User: The target is a DUF3558 domain-containing protein from the Terrabacteria group.

Target sequence: MPSSQPRTSRWAIVVLTALAVTSCHVPNTAAPAPSTAPGDLPVGTSSAAMPKPDTCKLGTRDGQPLPDPHCTPGAVNPAVRQDTIKDTICKTGWTKTVRPPTSKTNTMKAASARSYDLAPGDKGEYDHLVSLELGGAPDDPRNLWVEPGTIPNPKDAVENKLHAAVCSGLIQLAPAQKAIAGNWVTAFDTVGLRVAGGKVCLRDKPTSCVNGHRGDEDGN

Starting nanobody, numbered sequentially: QVQLVESGGGLVQAGGSLRLSCAASRSSIRILAFGWYRQAPGKQRELVADIDRRGSTNYADSVKGRFTIARDNAKNTAYLQMNSLKPEDTAVYYCNALTLSGASGVLWGQGTQVTVSS

Co-folded model of the target and the binder:
Amino acid sequence: MPSSQPRTSRWAIVVLTALAVTSCHVPNTAAPAPSTAPGDLPVGTSSAAMPKPDTCKLGTRDGQPLPDPHCTPGAVNPAVRQDTIKDTICKTGWTKTVRPPTSKTNTMKAASARSYDLAPGDKGEYDHLVSLELGGAPDDPRNLWVEPGTIPNPKDAVENKLHAAVCSGLIQLAPAQKAIAGNWVTAFDTVGLRVAGGKVCLRDKPTSCVNGHRGDEDGN
Amino acid sequence: QVQLVESGGGLVQAGGSLRLSCAASRSSIRILAFGWYRQAPGKQRELVADIDRRGSTNYADSVKGRFTIARDNAKNTAYLQMNSLKPEDTAVYYCNALTLSGASGVLWGQGTQVTVSS
């Protein structure tokens, strides 16, 4: 029944009101705030909504691609916390136990490509923004994006070195996750690290170093 | 294999102008974004300007009002118009592109020298 009732007038109506509590307000709880806020990253879920077609825009830093934080803010695996890193990301082989099957990620890749307005002939890898070895959410679209990439992918080196720094205790997990999600290109500067001679060192204590070398290629 | 070919660099007196061009070697591919970067001796490479496929631009504060980036999507070519040049603009200028080609999604040109004499 169309609401031709004049309740609209000043106060009606929105009667509608009561029914406005209906599930019609199923929130598309979009990914958290569009900016890279200093707060915690979203906790990953396998039911997070894909961004809508053509609503995401790749950024750049120092000539490298960045995702759109409105679409791909990053998300974390709730099983990976500072107090569980020894049993999760710092345990050899653990990331294989949480890597999603390719059949699932391929369908997510197609939706992500449409969200970033990629054409059918366009290519890119569907990569985690916060990597699995840094406790990234495995199958949450807020943590996955179609990255224009080069082989080898320079983001992989950043991930491997952050992982080594976290697992050695040189830096804490949450700052590393926030840094790579906010801007993977500048993540070392953000957490106060630098690379010297194949090692990852604290910028403020240049003798506090770890080997940045661990099994490469697992990001793919 | 897509390559970026830069041109238009050279020597110019302070207050002068130059126009840099950056052409992708194939016009049929989609370039998501072009960027111009510069590196002076002993300094880190810095962003000068970038432009996305829809024409949205960003500029470094040091060049706002003097430099203009533009692109011709039909030719996959980016341009940097540099006016009111200063000696501190002296650097090697590099073109960068994000491409939708899967083989190499991030492209860099080999650089073109811009020298601004006082």

Reply: All structures and binding changes here are computational predictions, not laboratory measurements.

User: What do D50R and L100S do to the nanobody?

Reply: They are expected to reduce affinity. In CDR2, R50 trades a hydrogen bond with target T60 for one with the target's L58 backbone. In CDR3, S100 hydrogen-bonds to target D122 but gives up leucine's hydrophobic contact with L118. Binder D52 also loses its salt bridge to target K57. The start remains the running best.

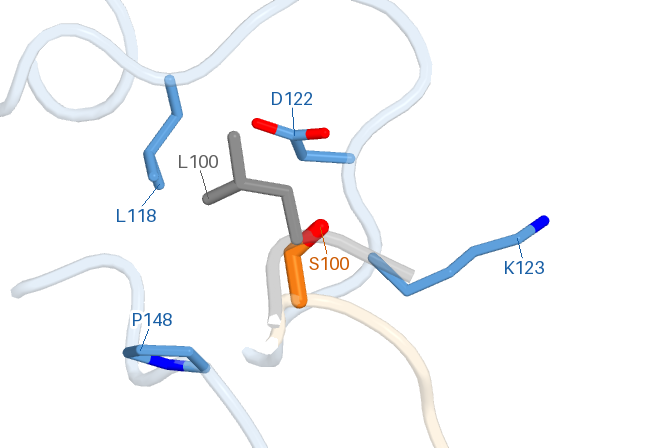
L100S near target L118, D122 and K123, with the old side chain gray, the new one orange and target residues blue. Throughout, dashed lines are the polar contacts of just the one model drawn; the text counts only contacts that most of the models share.

User: What about D52L, L98P and V106Y?

Reply: This candidate is expected to reduce affinity sharply, and no reliable binding pose emerges. Leucine cannot keep D52's salt bridge to target K57, proline constrains CDR3 where L98 rests on target T60 and P65, and tyrosine adds bulk at 106. Any of these could be responsible.

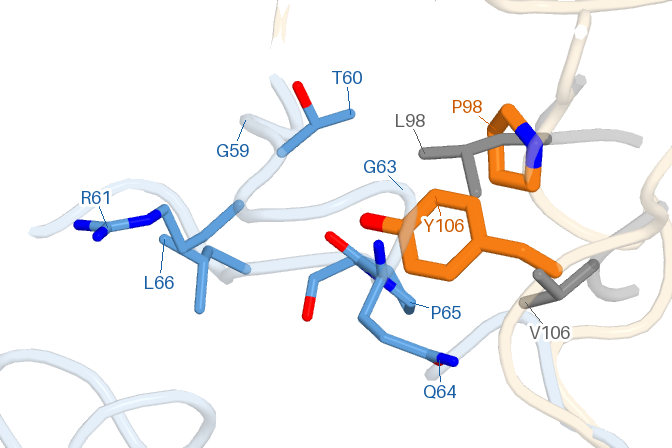
V106Y and L98P overlaid on the earlier pose, near target T60, G63 and P65.

User: And D50G alone?

Reply: A large drop in affinity is expected, with no dependable pose. Glycine removes the side chain that hydrogen-bonds to target T60, and may also loosen the nanobody's own backbone.

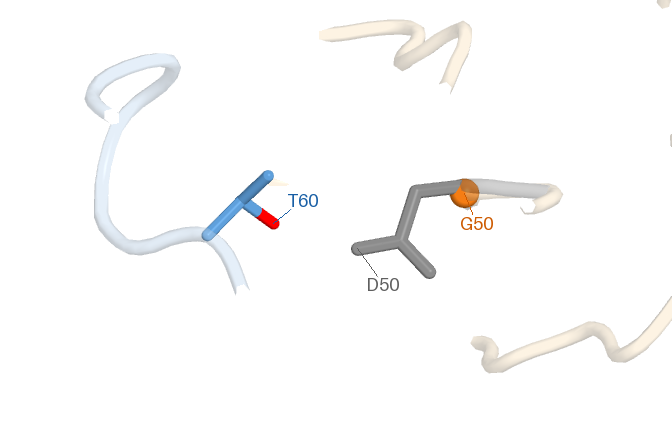
D50G overlaid on the earlier pose, beside target T60.

User: How does L98Q fare?

Reply: It is expected to reduce affinity greatly, leaving the pose uncertain. Glutamine puts a polar amide where leucine lies against target T60 and P65, which suggests that this spot suits leucine's compact, nonpolar shape.

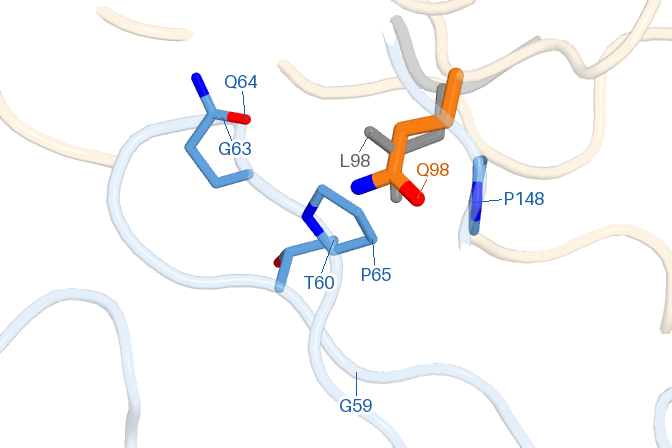
L98Q near target T60, P65 and P148.

User: What happens with L32D and V106I?

Reply: Expected affinity falls steeply, and the nanobody has no convincing placement. In CDR1, aspartate replaces a hydrophobic contact with target L118 and brings negative charge near the target's D117 and D122. That seems a poorer match than isoleucine at 106, where valine only grazes the target, but neither swap is isolated.

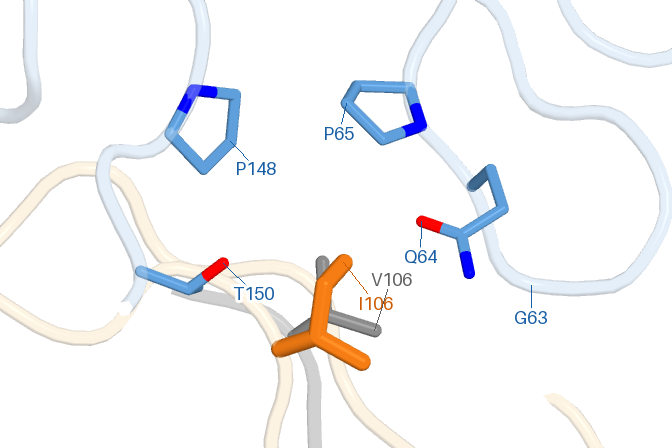
V106I near target G63, P65, P148 and T150.

User: And A103P with G105Y?

Reply: The pair is expected to reduce affinity markedly, with no trustworthy pose. Binder A103 only brushes target G149, while G105 forms a backbone hydrogen bond with it. Either a rigid proline or a bulky tyrosine could disturb this stretch of CDR3.

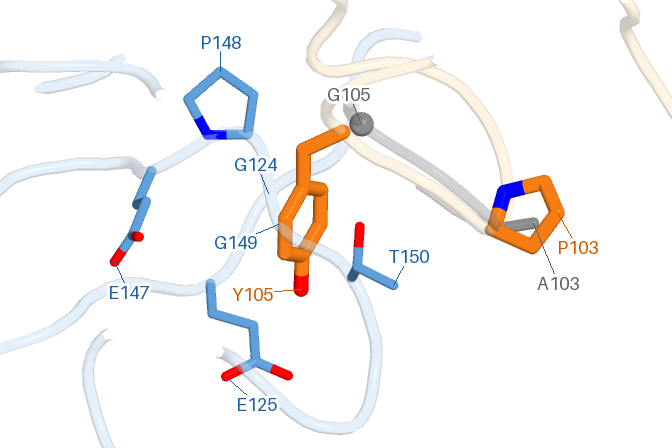
G105Y and A103P overlaid on the earlier pose, near target P148, G149 and T150.

User: What of N96G, L98Y and L100K?

Reply: Much lower affinity is expected, and the pose is unresolved. Glycine removes N96's hydrogen bond to the target's G63 backbone, tyrosine enlarges the side chain facing target P65, and lysine puts a charge where leucine meets target L118. Their effects cannot be separated.

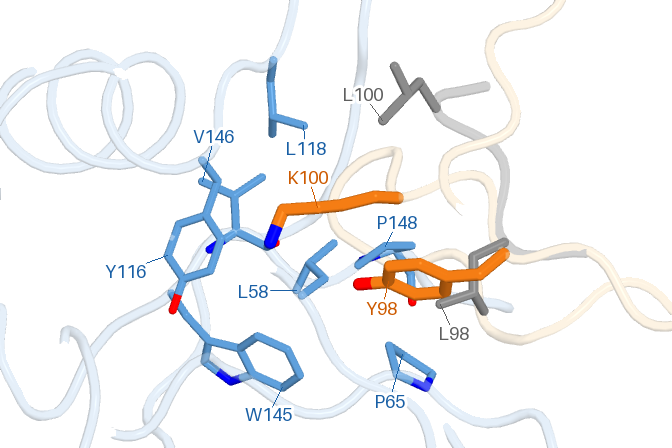
L100K and L98Y overlaid on the earlier pose, near target L58, P65 and L118.

User: How about D50Y, N96T and G102N?

Reply: These are expected to reduce affinity substantially, without a credible pose. Two swaps replace the hydrogen-bonding partners of target T60 and G63, which may explain the drop. Binder G102 has no lasting target contact to lose.

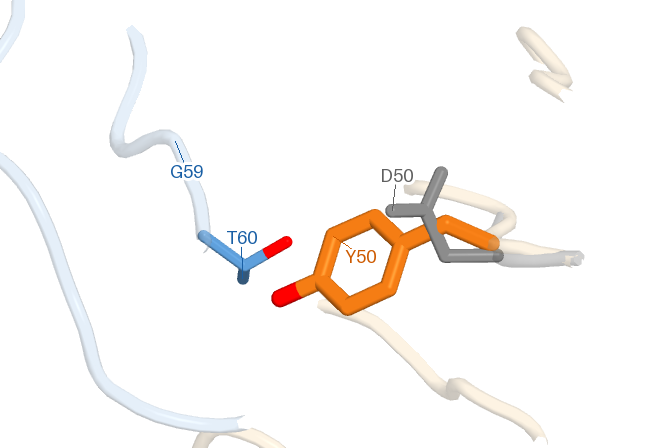
D50Y overlaid on the earlier pose, beside target G59 and T60.

User: What does F34M do?

Reply: It is expected to reduce affinity considerably. Neither side chain touches the target consistently, yet binder D52 loses its salt bridge to target K57, and binder R53 and L98 lose contacts with target D117 and T60. F34 may support the binding loops from within. The start is still the running best.

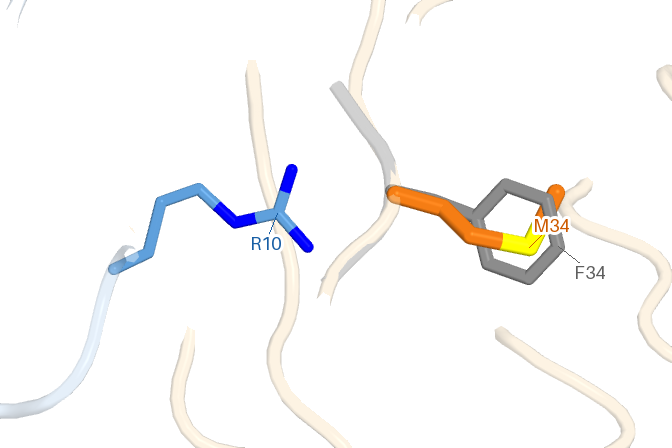
F34M with the old binder overlaid on the new pose, and target R10 drawn.

User: And L32Y, L100F and A103P?

Reply: They are expected to enhance affinity, making this candidate the running best. Where leucine meets target L118 and D122, F100 also reaches L58, V146 and P148, among others, so its ring plausibly covers a hydrophobic patch more fully. Binder Y32 adds hydrogen bonds to target D122 and the A119 backbone, and binder P103 bonds through its backbone to target T150. The credit cannot be divided, and the gain comes despite losing the bond from binder D50 to target T60.

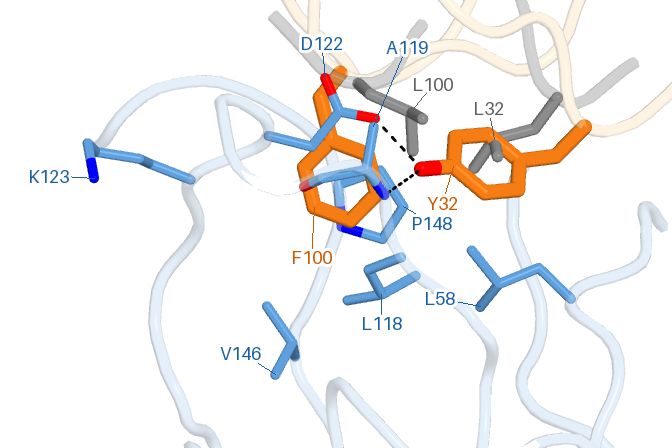
L100F and L32Y near target L58, L118, D122, V146 and P148.

User: On that background, what about R30N, L98F and G102K?

Reply: A steep loss of affinity is expected, with no reliable pose, so the running best stands. Asparagine cannot keep R30's salt bridge, now with target D117. Phenylalanine may crowd leucine's place among target L58, T60, P65 and P148, while lysine replaces a glycine that only skims the target.

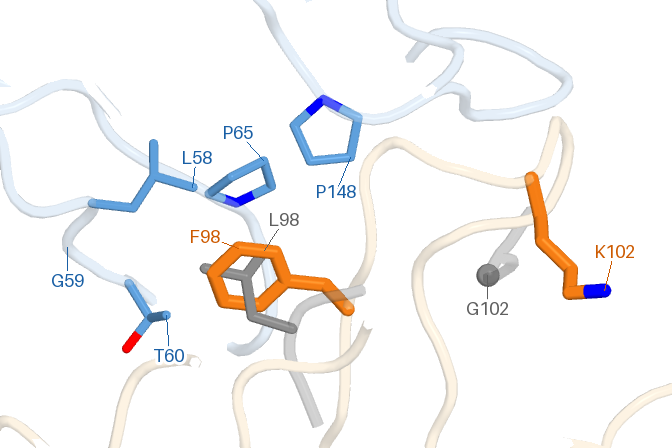
L98F and G102K, with target L58, T60, P65 and P148.

User: What comes of A33F?

Reply: This swap is expected to enhance affinity and joins the running best. Alanine makes no steady contact, whereas phenylalanine reaches target L58 and T60, probably filling unused space. The pose shifts, restoring hydrogen bonds from binder D50 to target T60 and from binder G105 to target G149, although binder Y32 and L98 leave target L58.

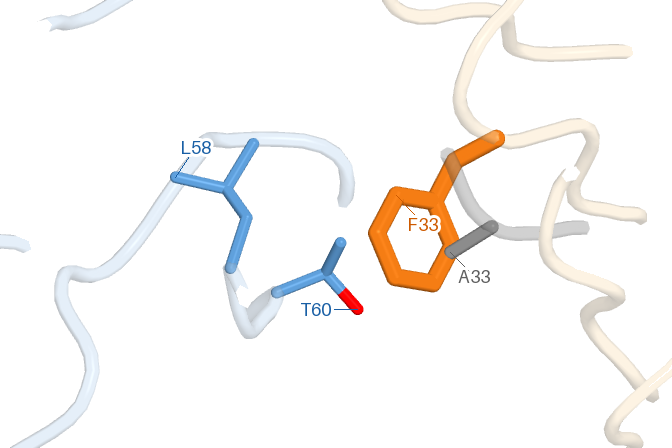
A33F beside target L58 and T60.

User: And S101F with P103E?

Reply: Higher affinity is expected, and both swaps are carried forward. Their own contacts do not explain it: F101 loses serine's hydrogen bond to target D122, and E103, like proline, only brushes target G149 to I151. The benefit may be indirect, as binder R30 moves its salt bridge from target D122 to D117 and binder F33 moves from target L58 to G59.

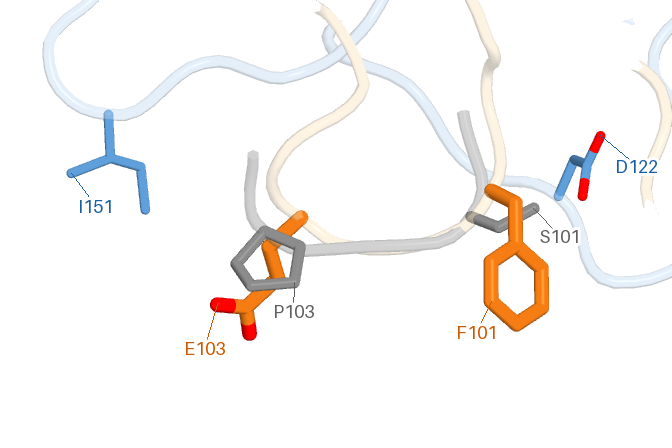
P103E and S101F near target D122 and I151.

User: How do F33N, D50I and S104D fare?

Reply: They are expected to reduce affinity severely, and no dependable pose remains. Asparagine removes the ring resting on target G59 and T60, a plausible cause. Binder D50 and S104 make only glancing contacts here, but their swaps may contribute too.

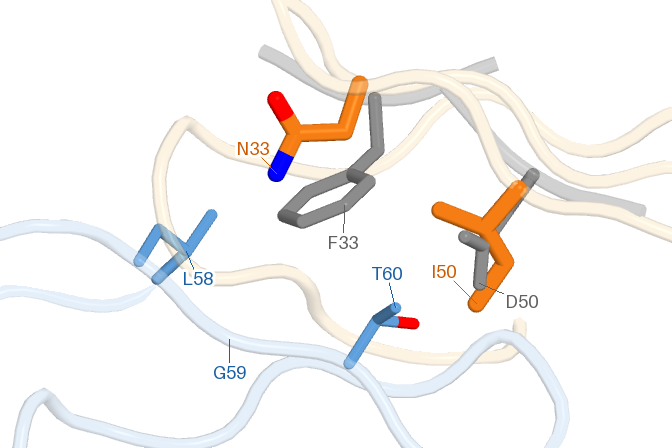
F33N and D50I overlaid on the earlier pose, near target L58, G59 and T60.

User: What about Y32R, F100W and G105M?

Reply: The trio is expected to reduce affinity strongly, though the contacts give little reason why. R32 keeps tyrosine's hydrogen bond to the target's D117 backbone, W100 covers much the same patch as phenylalanine, and M105 adds contacts with target K123 and P148. Binder L98 and V106 do lose touch with target L58 and T150, so the added bulk may strain the fit.

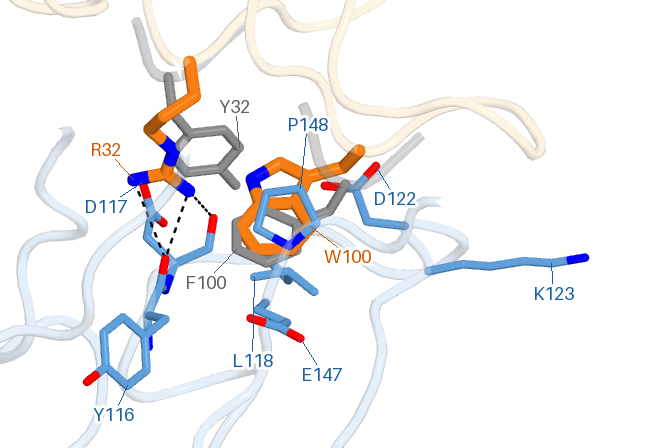
F100W and Y32R near target Y116, D117, L118 and P148.

User: Which design is best overall, and what does this target want?

Reply: The best carries L32Y, A33F, L100F, S101F and A103E. It has a confidently modelled interface and is expected to enhance affinity greatly over the start.

Final sequence: QVQLVESGGGLVQAGGSLRLSCAASRSSIRIYFFGWYRQAPGKQRELVADIDRRGSTNYADSVKGRFTIARDNAKNTAYLQMNSLKPEDTAVYYCNALTFFGESGVLWGQGTQVTVSS

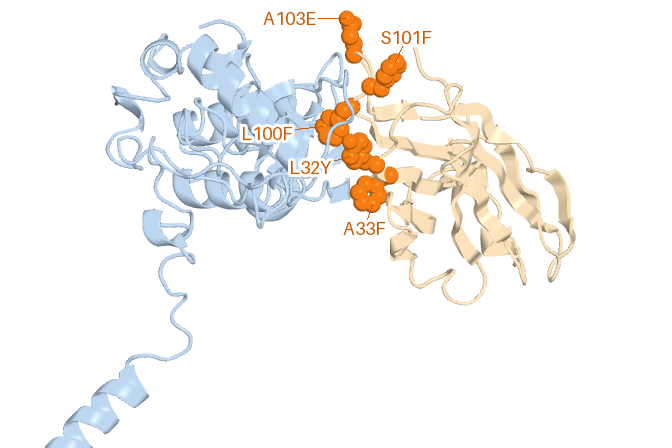
The final complex, with the target pale blue, the binder pale orange and side chains that differ from the start as orange spheres.

The predictions favor phenylalanine at binder position 100, spanning target L58, L118, V146 and P148, phenylalanine at 33 against target G59 and T60, and leucine at 98 against target P65. Of the gains, only A33F is isolated.

Polar contacts surround this core. Binder R30 and R53 supply positive charge to target D117, whose backbone also bonds to binder Y32. Binder Y37 and N96 hydrogen-bond to the target's G63 backbone, while the backbones of binder F100 and G105 pair with target K123 and G149.

The predictions argue against glutamine at 98, glycine at 50 and methionine at 34. Larger rings at 98 or 100 and bulk at 105 also look unfavorable, though they appear only alongside other swaps.